# Mutating a minibinder against Edaphobacter acetolactate synthase

The starting design is a helical minibinder of 91 residues, and the calculation finds no settled way for it to sit on its target. That target is acetolactate synthase from Edaphobacter, and the sequence used may be a single domain of the enzyme. Every structure and binding effect described here is a computer prediction, not a measurement.

Target sequence: MVWTYRITAVARPRLVMRLAQVYDQHLLEIDRMSIVRERDVTAVRIEVQCDEYLAHRIHAKLYRLTDIAHVELSNAQEGIVSEGDIPSPNAPSQFDPMTPQP

Starting design: MSALEELESALEELKELMLASDDYFRDINKSIAEEAKKDLEKGKESLFRFMEAWEEFVLKKAPPKVRETIRESFEEDMEIVEEIFDKVASQ

Here is the predicted structure of the unmutated complex.
């Protein structure tokens, strides 16, 4: 199963190495990594293949890094879940402020 | 008093001195070990306070869905640290 991590971090030396080390400690190969550096912020996208349990453990470990501001985890088969996306109408867990709940 | 008897007497005195010296070094080593255990325990306590502060910092920035997993990750590390300290203290 393919998992995508969208990481926003403070731009500091060795950030990329520290990120790679998290995956290496779990014996995972990074399938794809892209990096966009700004003056003070670095955005990193990482794709790996692992089970859901391990994906969530890695998600938590990324937040333990001091320079990490945000980590979004998504499954490639489920598509990208980001703020502003219109939810699928088929899900019963969807809430609308105008919809009364019984 | 023959030369052989003098030598045997000197060897016996040396042996008694060595035994007394060995007891003295044993007591010193015991005292040093006790102080080292006390210092080790203080270091362990300081490390745990640091890890707890680190965990609190991380939990404040993390979204609610991730927090339990973060706590489990820190707990696993604290268990490893405690095992290491126990191993060192048992030397």
């Amino acid at each position: 199963m393919v998992w995508t991590y969208r990481i926003t971090a403070v731009a500091r030396p060795r950030l990329v190495m520290r990120l790679a080390q998290v995956y290496d400690q779990h014996l995972l190969e990074i399938d794809r990594m892209s990096i966009v550096r700004e003056r003070d912020v670095t955005a990193v996208r990482i794709e790996v293949q692992c089970d859901e349990y391990l994906a969530h453990r890695i998600h938590a470990k990324l937040y333990r890094l001091t320079d990490i501001a945000h980590v979004e985890l998504s499954n490639a088969q489920e598509g990208i879940v980001s703020e502003g996306d219109i939810p699928s109408p088929n899900a019963p867990s969807q809430f609308d402020p105008m919809t009364p709940q019984p | 008093m023959s030369a052989l008897e003098e030598l045997e007497s000197a060897l016996e005195e040396l042996k008694e001195l060595m035994l007394a010296s060995d007891d003295y070094f044993r007591d010193i080593n015991k005292s040093i070990a006790e102080e080292a255990k006390k210092d080790l325990e203080k270091g362990k306590e300081s490390l745990f306070r640091f890890m707890e502060a680190w965990e609190e910092f991380v939990l404040k920035k993390a979204p609610p869905k991730v927090r339990e997993t973060i706590r489990e990750s820190f707990e696993e590390d604290m268990e490893i640290v405690e095992e290491i300290f126990d191993k060192v203290a048992s030397q």

Each round mutates the working design, meaning the best binder so far, and is judged against it. Target residues are always labelled as such; all others belong to the binder.

## Round 1: A62L

A62, in a binder loop, becomes leucine; without a reliable pose, the alanine has no known partners. The modelled interaction gets weaker, and the mutation is dropped. The variant has no clear placement either, so contacts cannot explain the loss.

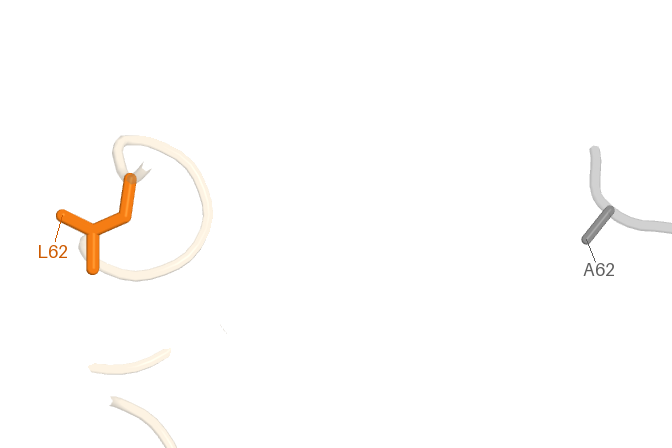
A62L, with the old side chain gray and the new one orange; target residues are blue when drawn, but none is near enough here. Each close-up shows one of several predicted models, with close polar atoms joined by dashes; the text counts only contacts that most of the models share.

## Round 2: D77T

Threonine replaces D77, a helix 4 residue with no assignable contacts. The calculation disfavors the change, so aspartate stays. The swap removes a negative charge and adds a branched residue less suited to helices, but the pose remains too uncertain to say whether either matters.

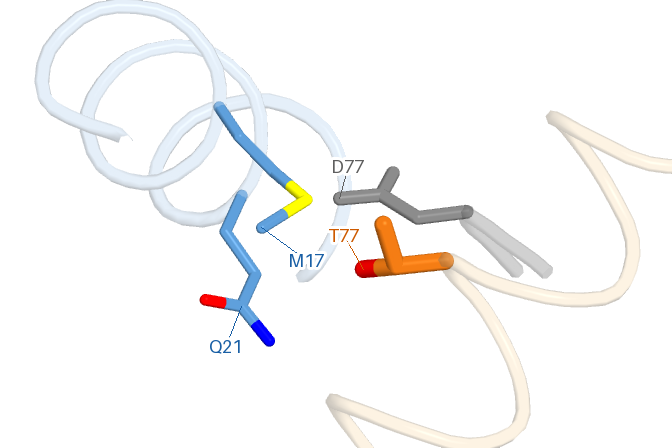
D77T, with target M17 and Q21.

## Round 3: A62I

Loop residue A62, still without defined partners, now becomes isoleucine. The modelled interaction weakens, and again no dependable pose appears. Both larger hydrophobic residues lose to alanine, which may mean that this loop prefers a small side chain.

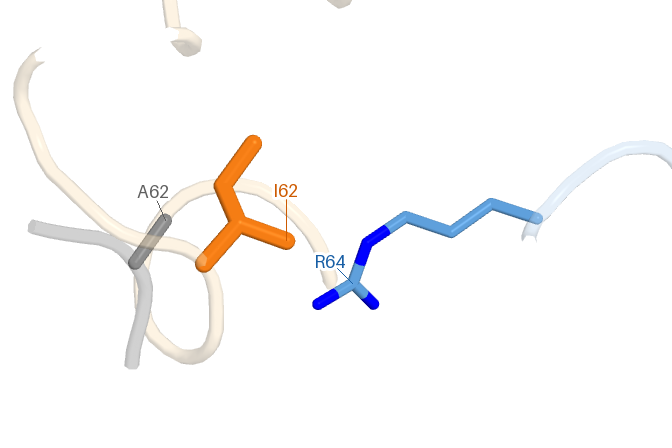
A62I, with target R64.

## Round 4: P63Y

The next loop residue, P63, also has no established contacts and is changed to tyrosine. This is disfavored by the calculation, leaving the starting design in place. The binder's position stays unresolved. Proline restricts backbone motion and may help shape the loop, though no contacts confirm this.

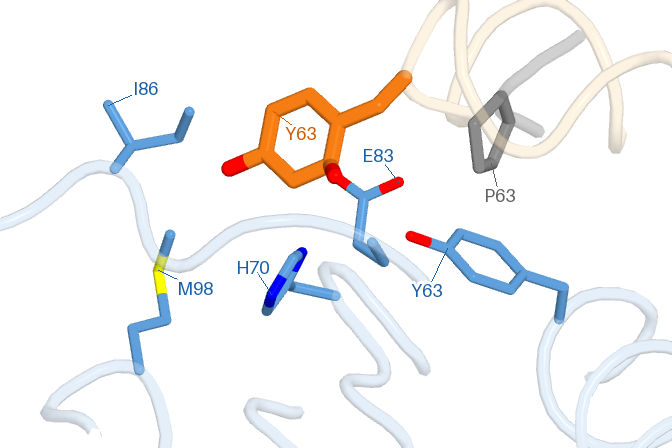
P63Y, with target Y63, H70, E83, I86 and M98.

## Round 5: A20V

Valine replaces A20, which lies in the loop between helices 1 and 2 and has no known partner. The modelled interaction gets much stronger, and A20V enters the working design.

The binder now has a defined pose, with W54, V58, F74 and D77 gathered around target R64. V20 itself only grazes target R18, which seems too little to explain so large a gain. Its branched side chain may instead steady the loop in a shape that suits docking.

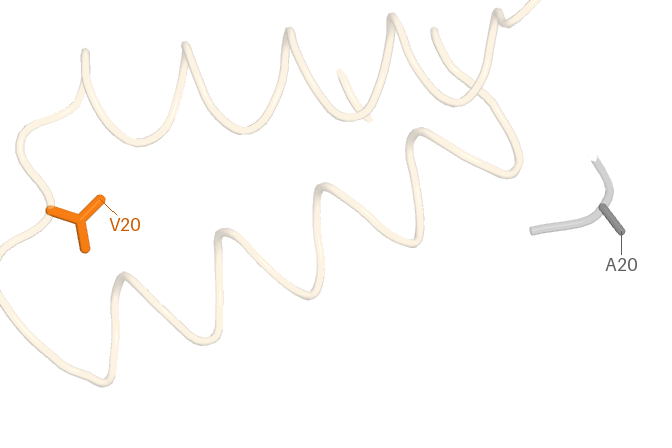
A20V, with no target residue close enough to show.

## Round 6: F74L

F74 on helix 4 rests against target R64 and is mutated to leucine. The calculation strongly disfavors this, so phenylalanine is kept.

Leucine hardly reaches target R64, and W54 loses its hydrogen bond to that residue's backbone. A new hydrogen bond from the L17 backbone to target R64 and a salt bridge from D22 to target R18 do not compensate. An aromatic ring probably offers the long arginine side chain a broad surface that leucine cannot match.

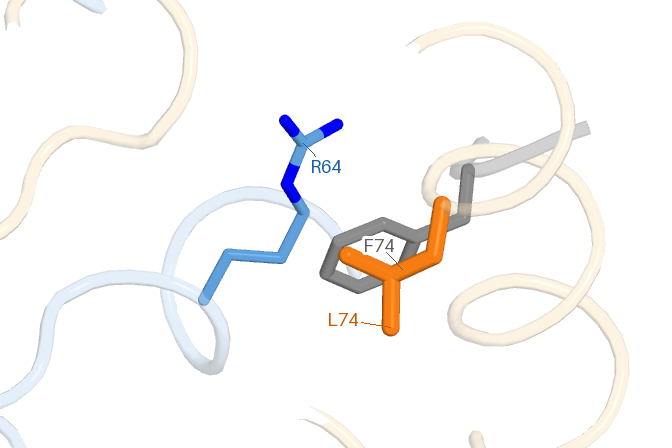
F74L, with target R64.

## Round 7: D77E

D77 forms a salt bridge with target R64, and glutamate keeps its charge while adding a methylene group. The modelled interaction becomes weaker, and the mutation is set aside.

E77 still makes the salt bridge, but the hydrogen bond from W54 to the backbone of target R64 disappears. The longer acid likely disturbs the fit around the arginine, suggesting that reach matters as well as charge.

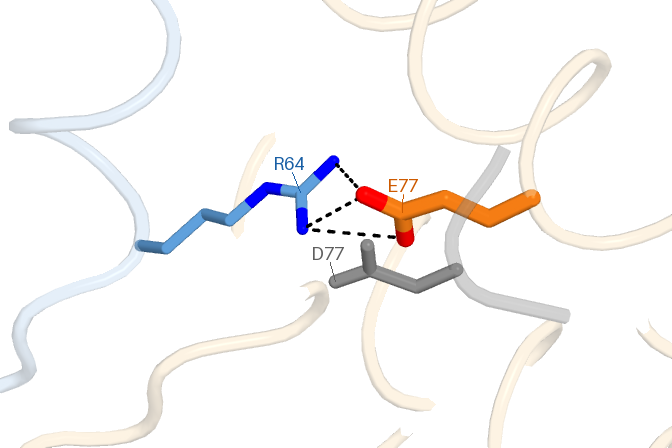
D77E, with target R64.

## Round 8: D77W

The same aspartate, paired with target R64, is now exchanged for tryptophan. The modelled interaction is far weaker, and D77 remains.

The variant no longer docks in any reliable way. A bulky neutral ring cannot form the salt bridge, which probably helps locate the binder. Aspartate has now outperformed threonine, glutamate and tryptophan, consistent with a need for a short acid.

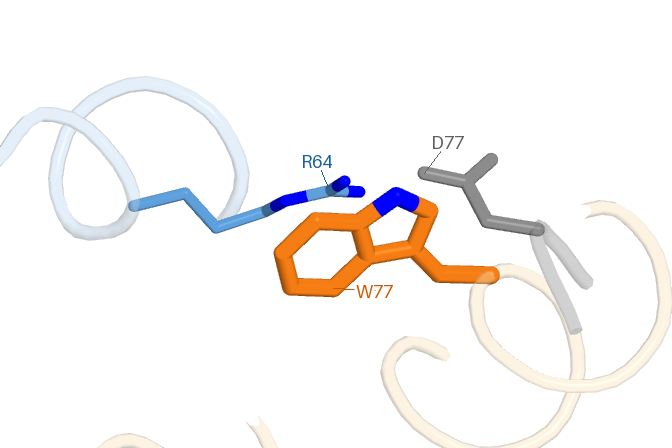
D77W laid onto the working design's pose, with target R64.

## Round 9: D22Q

On helix 2, D22 hydrogen-bonds to target T66; the longer, neutral glutamine takes its place. This is heavily disfavored by the calculation and is not kept.

Q22 finds no lasting partner, and F57 also loses its contact with target T66. The aspartate may help hold this part of the interface together, so that replacing it costs more than its own bond.

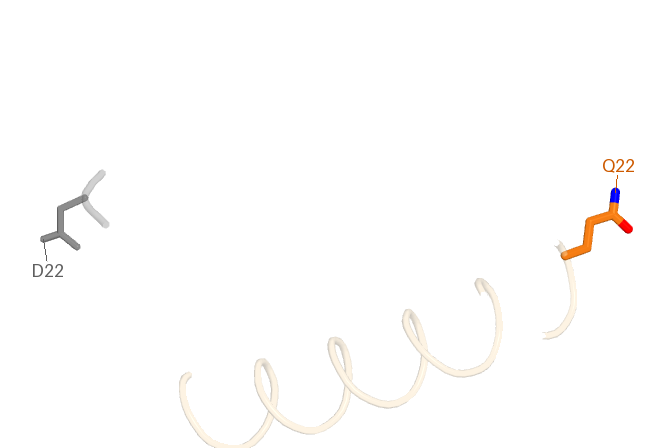
D22Q, with no target residue within drawing distance.

## Round 10: V58T

V58 on helix 3 lies against target Y63 and R64. It becomes threonine, similar in shape but with a hydroxyl in place of a methyl. The modelled interaction strengthens, and V58T joins A20V in the working design.

T58 touches the same residues, so the contacts do not explain the gain. A more polar side chain may simply be a better neighbour for tyrosine and arginine.

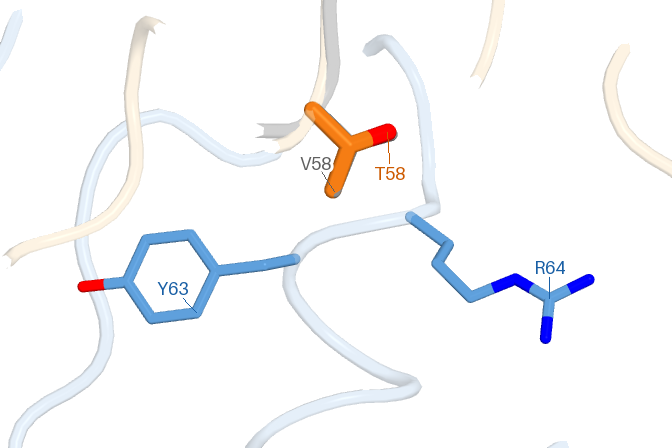
V58T, with target Y63 and R64.

## Round 11: M18F+D22R+I28P

M18 on helix 1, which has no steady partner, becomes phenylalanine. On helix 2, arginine replaces D22, now only brushing target R18 and T66, and proline replaces I28, which leans on target P97 and M98. The calculation disfavors the set, and it is discarded.

The pose shifts, and none of the new residues holds a contact. Proline may distort the helix, and R22 may be repelled by target R18, but the effects cannot be separated.

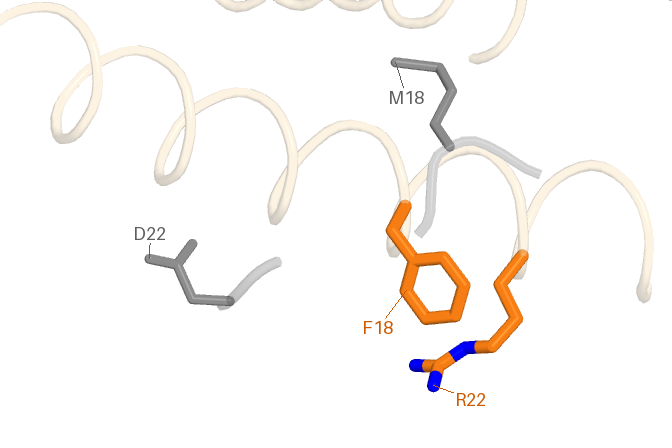
D22R and M18F, with no target residue near enough to draw.

## Round 12: Y24L+W54I+K60T

Y24 on helix 2, lying against target D96 and P97, becomes leucine. On helix 3, isoleucine replaces W54, which touches target R64 and F95 and hydrogen-bonds to the arginine's backbone, while threonine replaces the unengaged K60. The modelled interaction gets weaker, so the working design stands.

The binder moves, leaving all three new residues without stable contacts. W54I is a plausible cause, since isoleucine has neither tryptophan's ring nor its side-chain NH donor, but it is not tested alone.

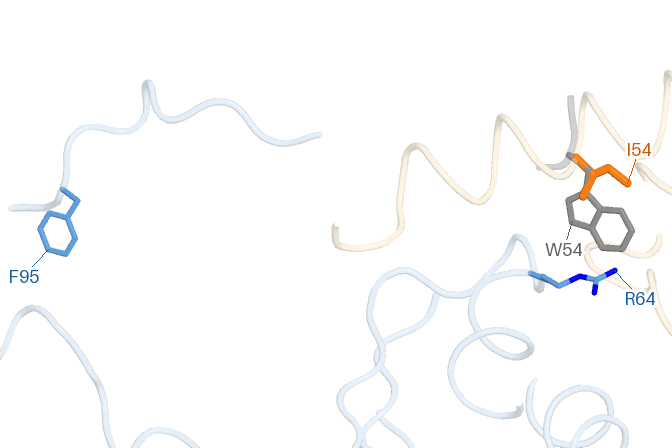
W54I, with target R64 and F95.

## Round 13: Y24E+F57M

Y24, still against target D96 and P97, becomes glutamate, and F57 on helix 3, now touching target F95, becomes methionine. The modelled interaction is essentially unchanged, and the pair is not adopted.

Neither new side chain keeps a steady contact. The aromatic contacts with this stretch near the target's C terminus may be worth little, or the two mutations may offset each other.

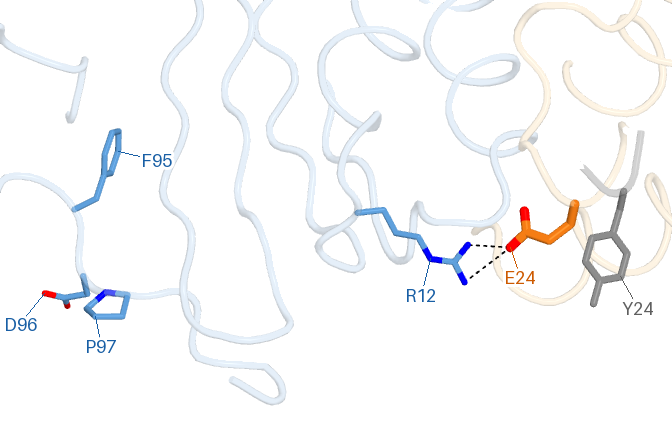
Y24E, with target R12, F95, D96 and P97.

## Round 14: Y24E+N29Y+E68K

Y24E again replaces the tyrosine that meets target D96 and P97. It comes with N29Y on helix 2 and E68K on helix 4, both at positions without lasting contacts. The calculation favors this combination, and all three are carried forward.

None of the new residues engages the target steadily. Instead the pose shifts, bringing S21 against target R18 and F25 against target T66. The gain probably comes from this reseating, and no single mutation can claim it.

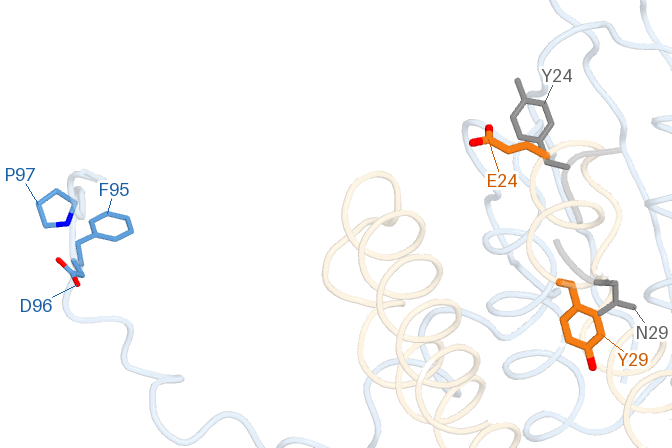
Y24E and N29Y, with target F95, D96 and P97.

## Round 15: M18A+L19G+Y29F

M18, now just skimming target R64, becomes alanine. Loop residue L19, nestled against target V22 and Q25, becomes glycine, and Y29, without a steady partner, becomes phenylalanine. The result is a weaker modelled interaction, and none is retained.

A18 still skims target R64, F29 remains unengaged, and G19 only grazes target L65. Losing the leucine's hydrophobic contact while loosening the loop is the likeliest reason, although the grouping leaves that unproven.

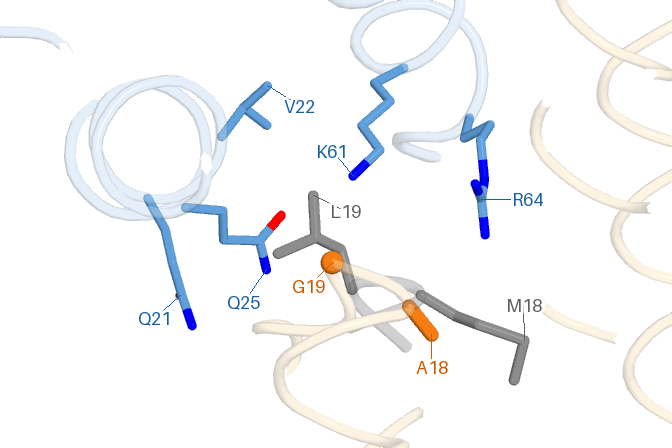
L19G and M18A, with target Q21, V22, Q25, K61 and R64.

## Round 16: K30R

K30 on helix 2 has no persistent target contact and is swapped for arginine. The calculation shows no real preference, so lysine stays.

R30 also finds no partner, and a new contact between L19 and target Q21 brings no evident benefit. That fits a swap that preserves charge outside the interface.

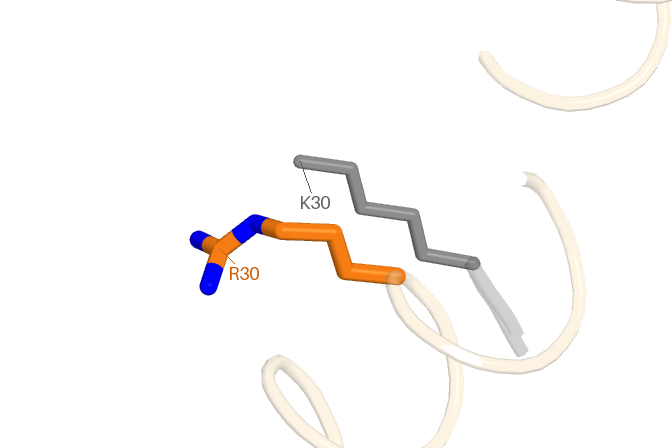
K30R, with no target residue close enough to appear.

## Round 17: F57M+T58S

On helix 3, methionine replaces F57, which now rests on target T66, and serine replaces T58, which meets target Y63 and R64. The modelled interaction gets stronger, and both mutations enter the working design.

M57 has no steady contact, and S58 keeps only target R64. Elsewhere, L19 gains target Q21 and binder K61 settles against target I68. Less bulk may let the neighbours fit more closely, but neither mutation is isolated, and round 13 tested F57M only in combination too.

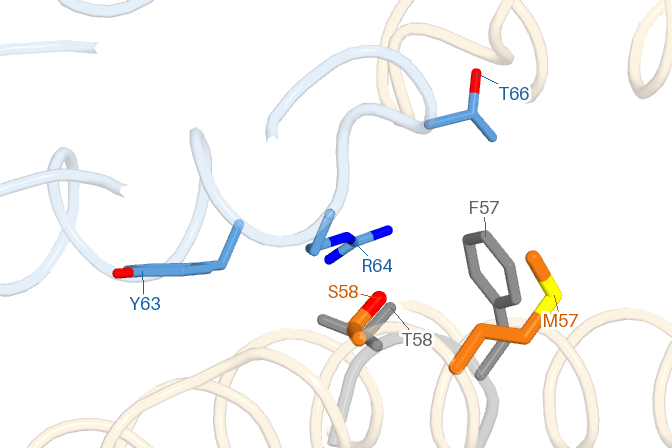
T58S and F57M, with target Y63, R64 and T66.

## The final design

The best design overall comes from round 17 and carries A20V+Y24E+N29Y+F57M+V58S+E68K relative to the start. Its modelled interaction is far stronger than the starting design's, and its interface is predicted with confidence.

Final design: MSALEELESALEELKELMLVSDDEFRDIYKSIAEEAKKDLEKGKESLFRFMEAWEEMSLKKAPPKVRKTIRESFEEDMEIVEEIFDKVASQ

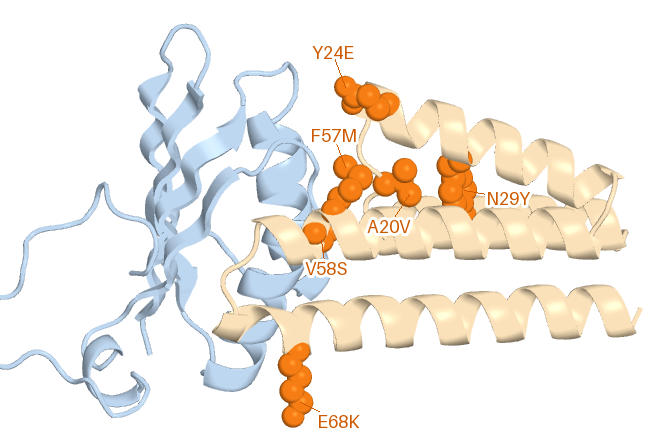
The final complex, with the target pale blue, the binder pale orange and side chains that differ from the start as orange spheres.

## What this target wants from a binder

The predictions favor a binder that surrounds target R64 with an aromatic ring at 74, a short acid at 77 and, probably, a tryptophan at 54 to hydrogen-bond to its backbone. S73 adds hydrogen bonding, and a small polar residue is preferred at 58.

Nearby, binder K61 hydrogen-bonds to the backbone of target Y63, L65 and I68, while A62, P63 and I70 cover target Y63. V66, T69 and I70 meet target A60, and E76 forms a salt bridge with target R57. Of these positions, only 62 and 63 are varied, both before a pose emerges.

Hydrophobic side chains extend the modelled interface, with L19 against target Q21, V22 and Q25, and F25 against target T66. The calculation also prefers valine at 20 and aspartate at 22, although neither has a notable contact in the final complex.

The predictions argue against enlarging A62, putting tyrosine at 63, removing the ring at 74, and lengthening or neutralizing D77. On the less direct evidence of grouped mutations, they also discourage glycine at 19, proline within helix 2 and the loss of W54.